# Design review: a minibinder against archaeal peptidyl-tRNA hydrolase

The binder covers a largely helical patch on archaeal peptidyl-tRNA hydrolase, where a few nonpolar and aromatic side chains lie among charged ones. It is an 86-residue minibinder that meets this surface with its second and third helices. All structures and binding outcomes here are predictions drawn from modeled interfaces, not measurements.

Target sequence: MGKPSMREYKQVILIRTDLGMSTGKKCAQACHASISASNLVRRKDRAAWKSWINTGQKKIILKAQSLEELETIHDHLQRNKILCYIINDAGLTQLPPNTTTALGIGPVLSEVIDKYTGDLKLL

Starting binder: QSEPERLFRETLAAFRAVQREIDRVGPGSPRLPRLIDALFELYMRSGRLVREIEDDEAAGAGSAAARRARRNDRALQREMTRVFRA

Co-folded model of the target and the binder:
């Protein structure tokens, strides 16, 4: 009798690459997205959150090439009830106020999220 | 024509076929969630194929092939926005 498949939880974080953000700013936005999405999942699906925490908090950081691409992914995730969190950064002096910079997704089962994000390139 | 260009044309054709089916079944159809999933998958594949066309060393990001691919992908983006925001 074979073992059941291990269920893997991960976060996926999308970072806008069309805004001219420095490496440090991209890292800061990724941190915002990770914490915000984690807090959301901790409140709304604590079992998934605990599994992710206890298995190493896997994170995959992907490029989003435009606001429209990021919003399309976000809208489809929302339609499918996948917990995610939009990051807006009002403090960027060279960008319009409330610029969307990132999307934090999960923690969520890898097999669930891969069909939404698997075609995006790693950052 | 390269492999990514061929696959891109096929992806566009498939996207338009799913788009027509969405329009045919209408907004109350129990088939709509699967059709929207399919449309989204084709949209994401389109974006990946555009990047592959742009990364082709023989053609490059400034090529006619890349410009056509970006133009068509932008049309797909507008349709995705319409479908999700309608």
């Amino acid at each position: 009798m074979g073992k059941p498949s291990m269920r893997e939880y991960k976060q996926v974080i999308l970072i806008r690459t069309d805004l001219g953000m420095s490496t440090g700013k991209k890292c800061a936005q990724a941190c915002h997205a990770s914490i915000s999405a984690s807090n959301l999942v901790r409140r709304k699906d604590r079992a998934a959150w605990k599994s992710w925490i206890n298995t190493g908090q896997k994170k995959i950081i992907l490029k989003a090439q435009s606001l429209e691409e990021l919003e399309t992914i976000h809208d489809h995730l929302q339609r499918n009830k996948i917990l995610c969190y939009i990051i807006n950064d009002a403090g960027l002096t060279q960008l319009p106020p409330n610029t969307t910079t990132a999307l934090g997704i999960g923690p969520v089962l890898s097999e669930v999220i891969d069909k939404y994000t698997g075609d995006l390139k790693l950052l | 024509q390269s492999e990514p260009e061929r696959l891109f044309r096929e992806t566009l054709a498939a996207f338009r076929a799913v788009q027509r089916e969405i329009d045919r079944v209408g907004p109350g159809s129990p088939r709509l969630p699967r059709l929207i999933d399919a449309l989204f998958e084709l949209y994401m594949r389109s974006g990946r194929l555009v990047r592959e066309i742009e990364d082709d060393e023989a053609a490059g990001a400034g090529s006619a092939a890349a410009r056509r691919a970006r133009r068509n992908d932008r049309a797909l983006q507008r349709e995705m926005t319409r479908v999700f925001r309608a």

The target patch comprises a helical stretch from Glu68 to Asn80, another carrying Lys115 and Tyr116, and the loop residues Gln65, Asp119, Leu120 and Lys121. Each mutant is made from, and compared with, the best design so far, called the reference.

## 1. F84Q

The binder's Phe84, on helix 3, rests against the target's Thr72, Asp75, His76 and Arg79. When binding is examined for F84Q, the predicted result is a large loss relative to the reference. The mutant cannot be placed reliably on the target. Glutamine probably fails to make up for the ring's packing in this particular sequence, and the starting design remains the reference.

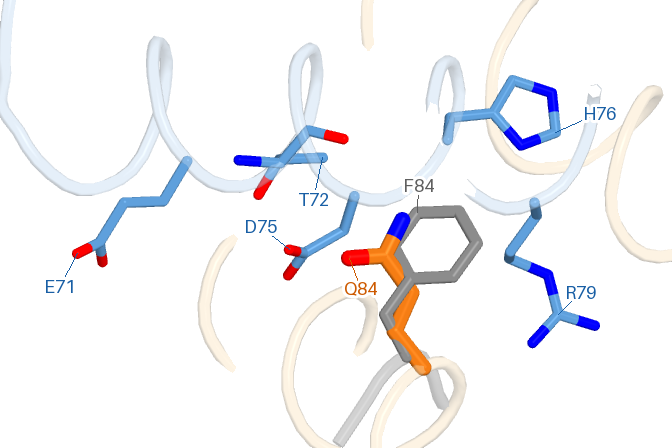
F84Q laid onto the reference pose, with the old side chain gray, the new one orange, and target residues Glu71, Thr72, Asp75, His76 and Arg79 blue. Each close-up shows one of several predicted models, with close polar atoms joined by dashes; the discussion ignores those that don't recur across predictions.

## 2. A69S

Ala69, on binder helix 3, has no consistent contact with the target. A69S, when placed in the reference, shifts predicted binding sharply for the worse and is dropped. No dependable bound arrangement emerges. Contacts do not explain this, though serine's lower helix propensity may unsettle the fold.

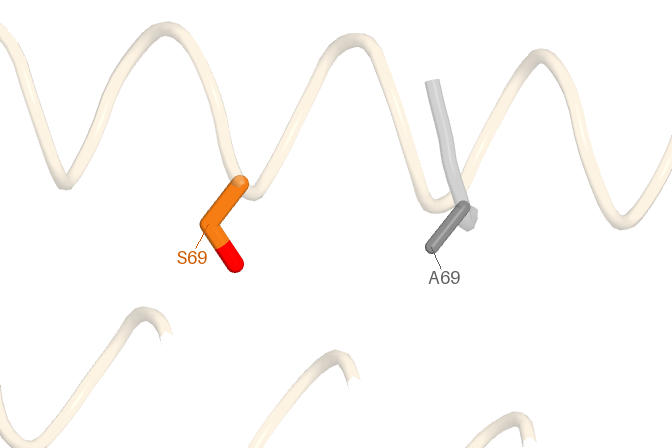
A69S laid onto the reference pose, with no target residue near enough to draw.

## 3. E41R

Glu41, on binder helix 2, has no lasting partner on the target. When E41R is introduced into the reference, predicted binding improves. The arginine lies against the target's Lys115. Both are positive, so the benefit may come from contact between their long aliphatic stems, or from removing an acid on the helix that faces the target's Asp119. E41R is carried forward.

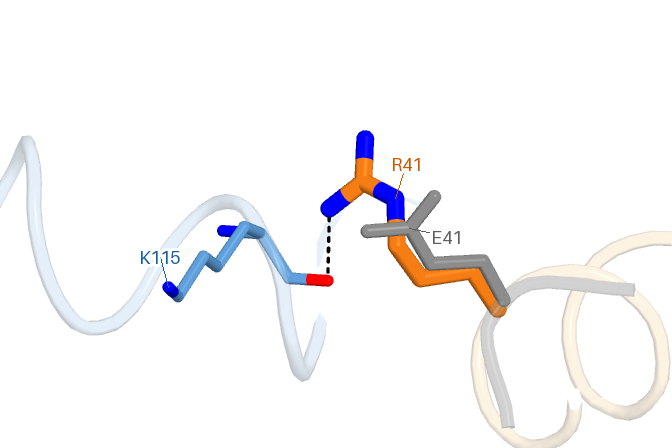
E41R beside the target's Lys115.

## 4. R78A

The binder's Arg78, on helix 3, does not engage the target. In terms of predicted binding, R78A leaves the binder on par with the reference. Alanine makes no regular contact either, suggesting that the interface needs neither length nor charge here. The swap is not kept.

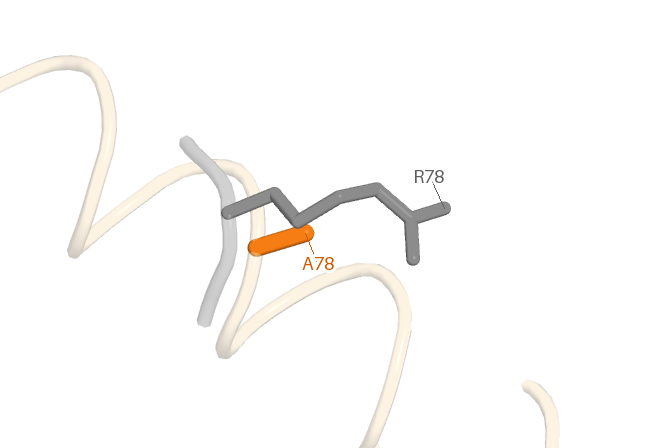
R78A, with no target residue close enough to show.

## 5. F40Y

Phe40, on binder helix 2, nestles among the target's Thr72, Ile73, His76 and Tyr116. Binding is modeled for F40Y, and the result is a large loss relative to the reference. The mutant has no convincing position on the target. Tyrosine adds only a hydroxyl, so this partly nonpolar site probably lacks the room or the hydrogen-bond partner for it. Phe40 stays.

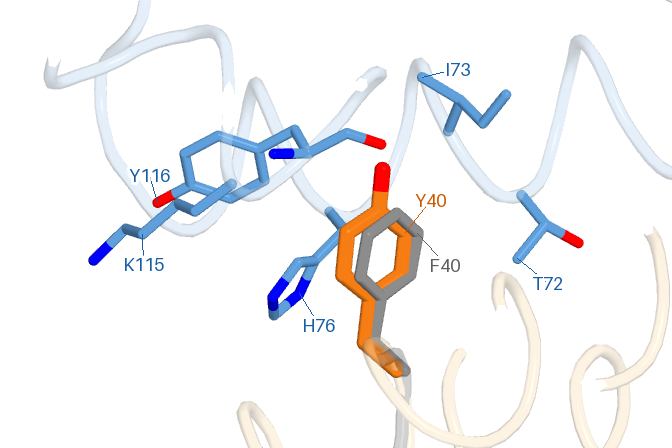
F40Y overlaid on the reference pose among target residues Thr72, Ile73, His76, Lys115 and Tyr116.

## 6. F40Y+M44Y+M80F+F84L

On binder helix 2, Phe40 sits in the site just described and Met44 meets the target's Ile73 and Leu120. On helix 3, Met80 touches the target's Thr72, while Phe84 spans its Thr72, Asp75, His76 and Arg79. Placed in the reference, F40Y+M44Y+M80F+F84L shifts computed binding very unfavorably. The bound arrangement becomes uncertain, and the set is dropped. F40Y could account for the loss by itself, so little follows about the other swaps.

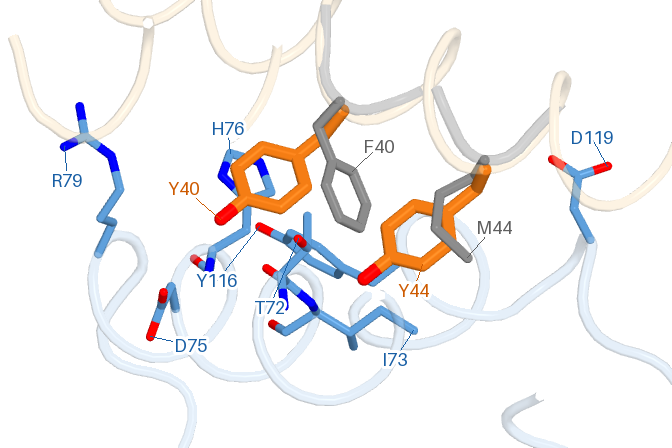
F40Y and M44Y laid onto the reference pose, with target residues including Thr72, Ile73, His76 and Tyr116.

## 7. R45Y

Arg45, on binder helix 2, only grazes the target's Asp119. When R45Y is introduced, predicted binding is greatly weakened, and no reliable complex is found. So light a contact hardly explains the loss, although arginine may attract the aspartate at a distance or support the binder's own fold. Arg45 is retained.

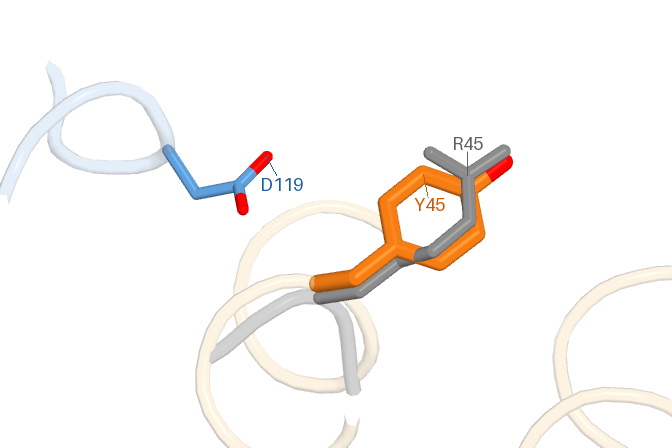
R45Y overlaid on the reference pose near the target's Asp119.

## 8. Q1M+I36K+Q77E+F84M

The binder's Gln1, in a loop, has no regular target contact, and Ile36 on helix 2 brushes the target's His76 and Arg79. On helix 3, Gln77 leans on the target's Glu68 and hydrogen-bonds to its Thr72 and Glu69 backbone, while binder Phe84 packs as before. Q1M+I36K+Q77E+F84M is predicted to make the binder far inferior to the reference.

The mutant finds no clear placement and is discarded. Repulsion is plausible, with a new lysine near the target's Arg79 and a new glutamate near its Glu68, but no swap is isolated.

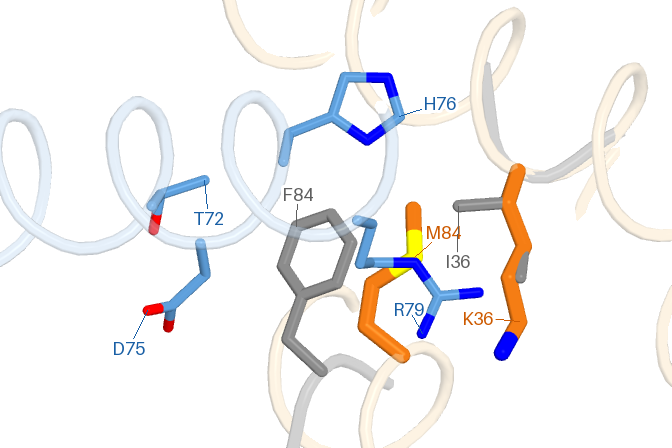
F84M and I36K laid onto the reference pose, with target residues Thr72, Asp75, His76 and Arg79.

## 9. V83I

Val83, near the end of binder helix 3, makes no sustained target contact. Examining V83I for binding gives a predicted gain over the reference. Isoleucine just reaches the target's Arg79, and the binder's Gln77 adds a hydrogen bond to the backbone of the target's Glu68. The extra carbon and better helix propensity may help seat helix 3. V83I joins E41R in the reference.

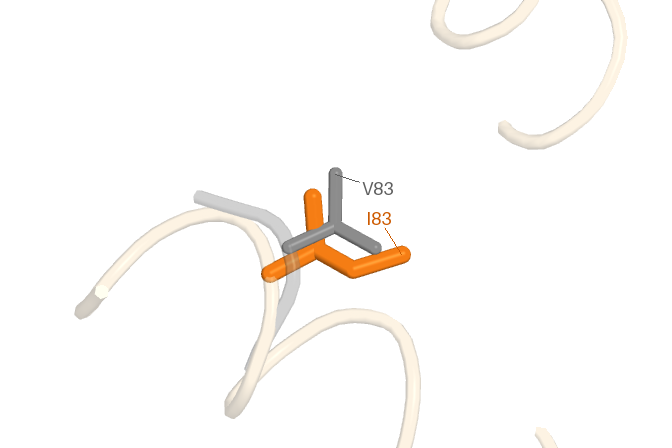
V83I, with no target residue within drawing range.

## 10. I36M+R41E+M44I+R48P

These positions all lie on binder helix 2. Ile36 skims the target's His76 and Arg79, and Arg41 lies along the target's Lys115 and hydrogen-bonds to its backbone. Met44 contacts the target's Ile73 and Leu120, and Arg48 forms a salt bridge with the target's Asp119. Placing I36M+R41E+M44I+R48P in the reference shifts predicted binding steeply downward.

No trustworthy complex results, and the reference stands. Proline probably disrupts the helix as well as removing the salt bridge, and R41E undoes an earlier gain, but their shares cannot be separated from the rest.

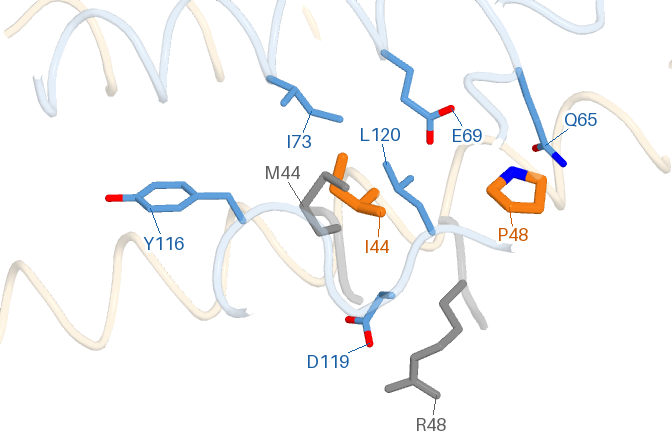
M44I and R48P with target residues Gln65, Glu69, Ile73, Tyr116, Asp119 and Leu120.

## 11. N72R

The binder's Asn72, on helix 3, has no persistent target contact. When N72R is introduced into the reference, modeled binding is essentially unchanged. Even the longer arginine finds no stable partner, which probably explains why its charge brings nothing. The swap is not adopted.

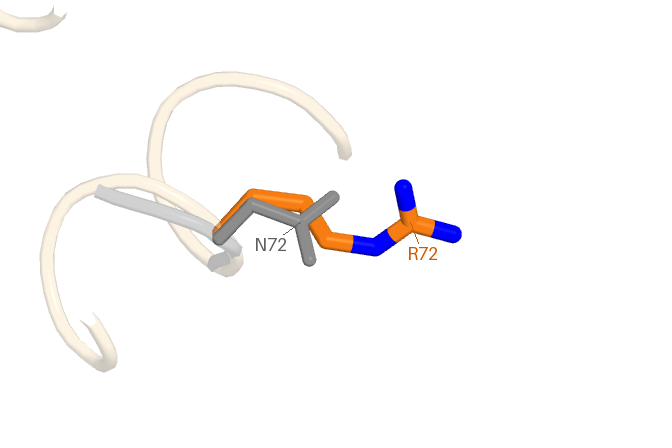
N72R, with no target residue near enough to appear.

## 12. Y43R

Tyr43, on binder helix 2, presses against the target's Thr72. In terms of binding, Y43R is expected to leave the binder far inferior to the reference. Arginine holds no target contact. The binder's Gln77 loses its bond to the target's Glu69 backbone, and binder Phe84 leaves the target's Asp75 while gaining a backbone hydrogen bond to its Arg79. The tyrosine ring probably both covers the threonine and helps position helix 3, and it stays.

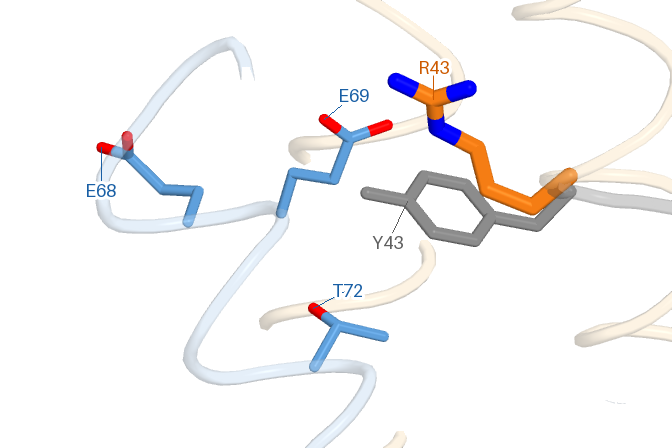
Y43R with target residues Glu68, Glu69 and Thr72.

## 13. F84E

The binder's Phe84 still covers the target's Thr72, Asp75, His76 and Arg79. Binding is computed for F84E, and the result is a large loss relative to the reference. The mutant lacks a well-defined bound position and is set aside. Glutamate gives up the ring's packing and may also be repelled by the target's Asp75.

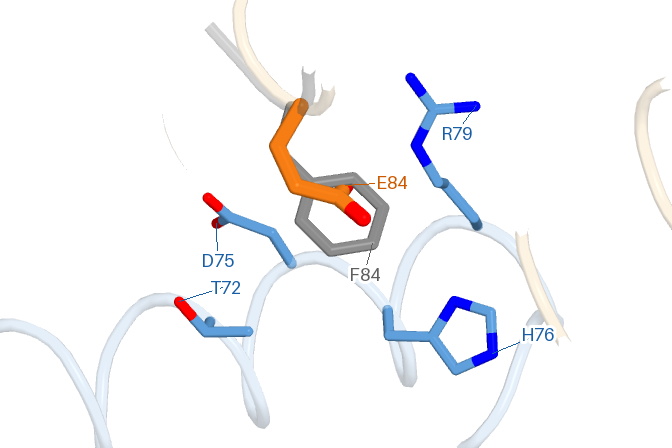
F84E laid onto the reference pose beside target residues Thr72, Asp75, His76 and Arg79.

## 14. R9E+E10Q+D73H+F84Q

The binder's Arg9 and Glu10, on helix 1, and Asp73, on helix 3, have no regular target contacts. Its Phe84 lies on the target's Thr72, Asp75, His76 and Arg79. R9E+E10Q+D73H+F84Q, when placed in the reference, shifts predicted binding favorably, and all four swaps are carried forward.

Gln84 packs against the target's Thr72 and Asp75 and hydrogen-bonds to the Thr72 backbone. Binder Ile36 settles onto the target's Arg79, and binder Asp37 gains a hydrogen bond to the target's Tyr116. Meanwhile, binder Arg51 leaves the target's Lys121, and binder Gln77 loses its bonds to the target backbone.

F84Q alone causes a large predicted loss in the starting design, so its effect appears to depend on context. The companion swaps, or the earlier E41R and V83I, may permit a seating that suits glutamine. No single swap can take the credit.

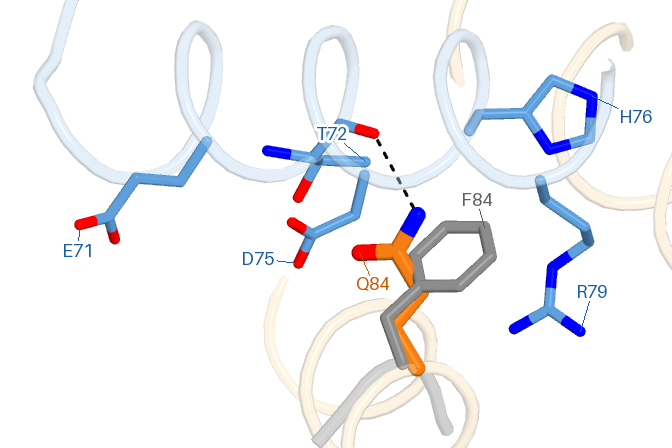
F84Q with target residues Glu71, Thr72, Asp75, His76 and Arg79.

## 15. D37L

Asp37, on binder helix 2, hydrogen-bonds to the target's His76 and Tyr116 and rests against the histidine. When D37L is introduced, predicted binding is severely weakened, with no credible docked arrangement. Leucine is similar in shape but cannot make either bond, which suggests that this spot needs a polar partner. Asp37 is kept.

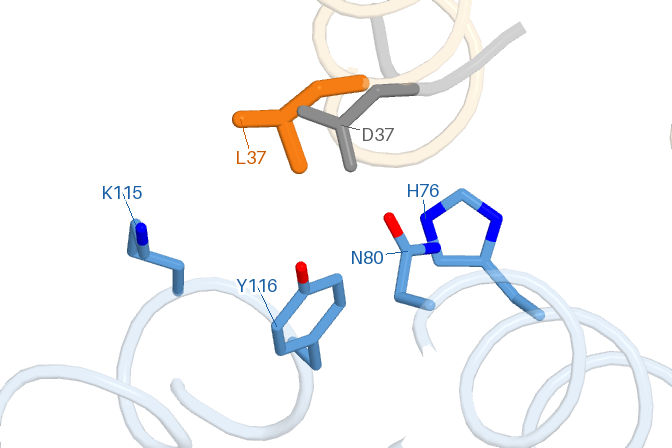
D37L overlaid near target residues His76, Asn80, Lys115 and Tyr116.

## 16. R48L

Arg48, on binder helix 2, lies against the target's Asp119 and forms a salt bridge with it. R48L is predicted to make the binder much poorer at binding than the reference. Leucine still touches the aspartate, but the charge pairing is gone. Binder Asp37 also loses its bond to the target's Tyr116, while binder Gln84 gains a backbone hydrogen bond to the target's Arg79. Packing alone apparently cannot replace the salt bridge, and Arg48 stays.

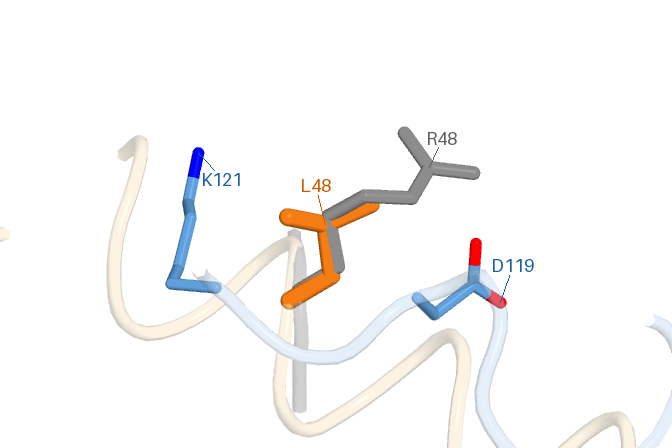
R48L with target residues Asp119 and Lys121.

## 17. I36S+D37Y+R51H+Q84N

On binder helix 2, Ile36 contacts the target's Arg79, Asp37 bonds to the target's His76 and Tyr116, and Arg51 touches the target's Gln65 and bonds to its Asp119 backbone. On helix 3, Gln84 holds the target's Thr72 and Asp75. Modeling the binding of I36S+D37Y+R51H+Q84N gives a large loss relative to the reference.

The shorter Ser36 and Asn84 only skim the target. Tyr37 meets the target's Tyr116 and bonds to its Lys115 backbone, while binder His51 bonds to the target's Gln65 and touches its Lys121. The binder's Arg41 and Met44 now reach the target's Asp119, and binder Tyr43 reaches the target's Glu69. These additions seemingly cannot offset a looser hold on the target's Thr72 to Arg79 stretch. The set is dropped.

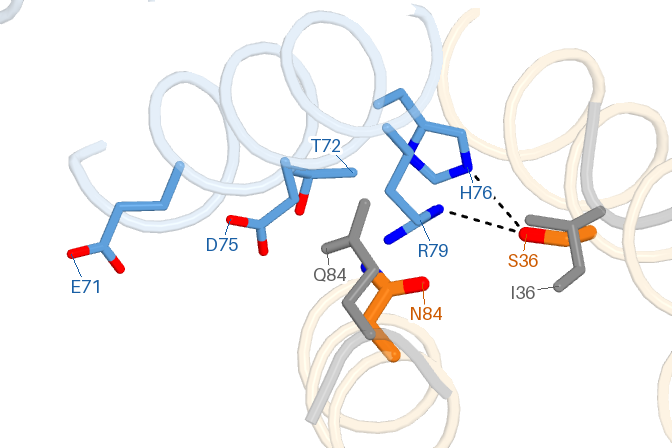
Q84N and I36S with target residues Glu71, Thr72, Asp75, His76 and Arg79.

## 18. T81W

Thr81, on binder helix 3, lightly touches the target's Thr72. T81W, when placed in the reference, shifts predicted binding unfavorably. Tryptophan makes only glancing contact with the target's Glu71, so it probably adds bulk without finding a pocket. Thr81 remains.

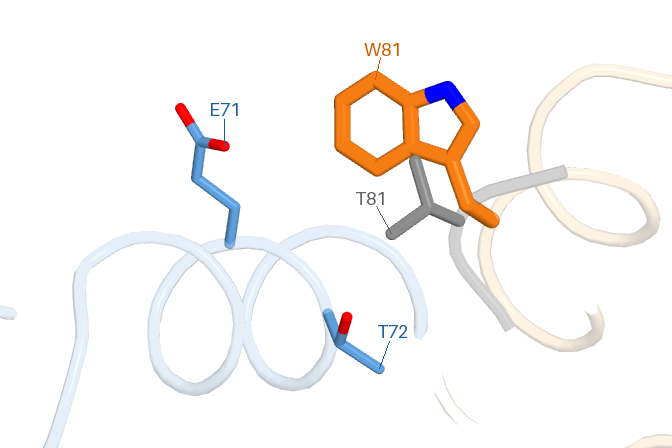
T81W with target residues Glu71 and Thr72.

## The resulting design

The best design overall is mutant 14, which carries R9E+E10Q+E41R+D73H+V83I+F84Q. It is predicted to bind far better than the start, and its interface is modeled with confidence.

Final binder: QSEPERLFEQTLAAFRAVQREIDRVGPGSPRLPRLIDALFRLYMRSGRLVREIEDDEAAGAGSAAARRARRNHRALQREMTRIQRA

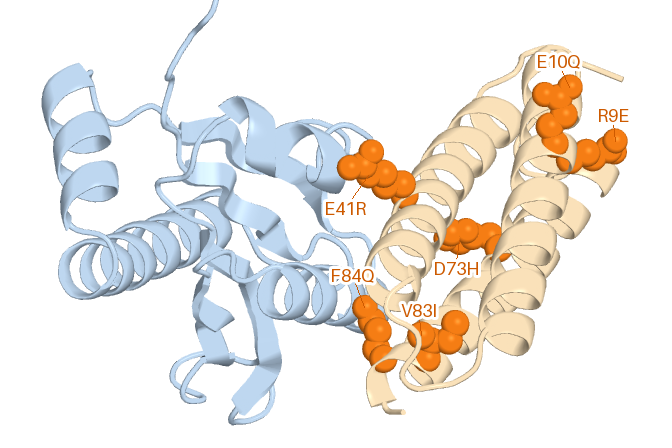
The whole final complex, with the target pale blue, the binder pale orange, and side chains that differ from the start as orange spheres.

## What this target wants from a binder

The predictions favor a nonpolar center on helix 2, with Phe40 among the target's Thr72, Ile73, His76 and Tyr116, and the ring of binder Tyr43 over that threonine. The binder's Met44 and Met80 extend this center, though neither is varied alone.

Around it, they favor matched polar partners: an aspartate at binder position 37 for the target's His76 and Tyr116, and an arginine at 48 for the target's Asp119. Arginine is also preferred over glutamate at 41 and over tyrosine at 45. On helix 3, isoleucine is favored at 83, Gln77 bonds to the target's Thr72, and position 84 takes phenylalanine or, in a suitable background, glutamine.

The predictions argue against a hydroxyl on the ring at binder position 40, arginine at 43, leucine at 37 or 48, glutamate at 84 and tryptophan at 81. Positions without target contacts also need care, since R78A and N72R are neutral in the models while A69S brings a large predicted loss.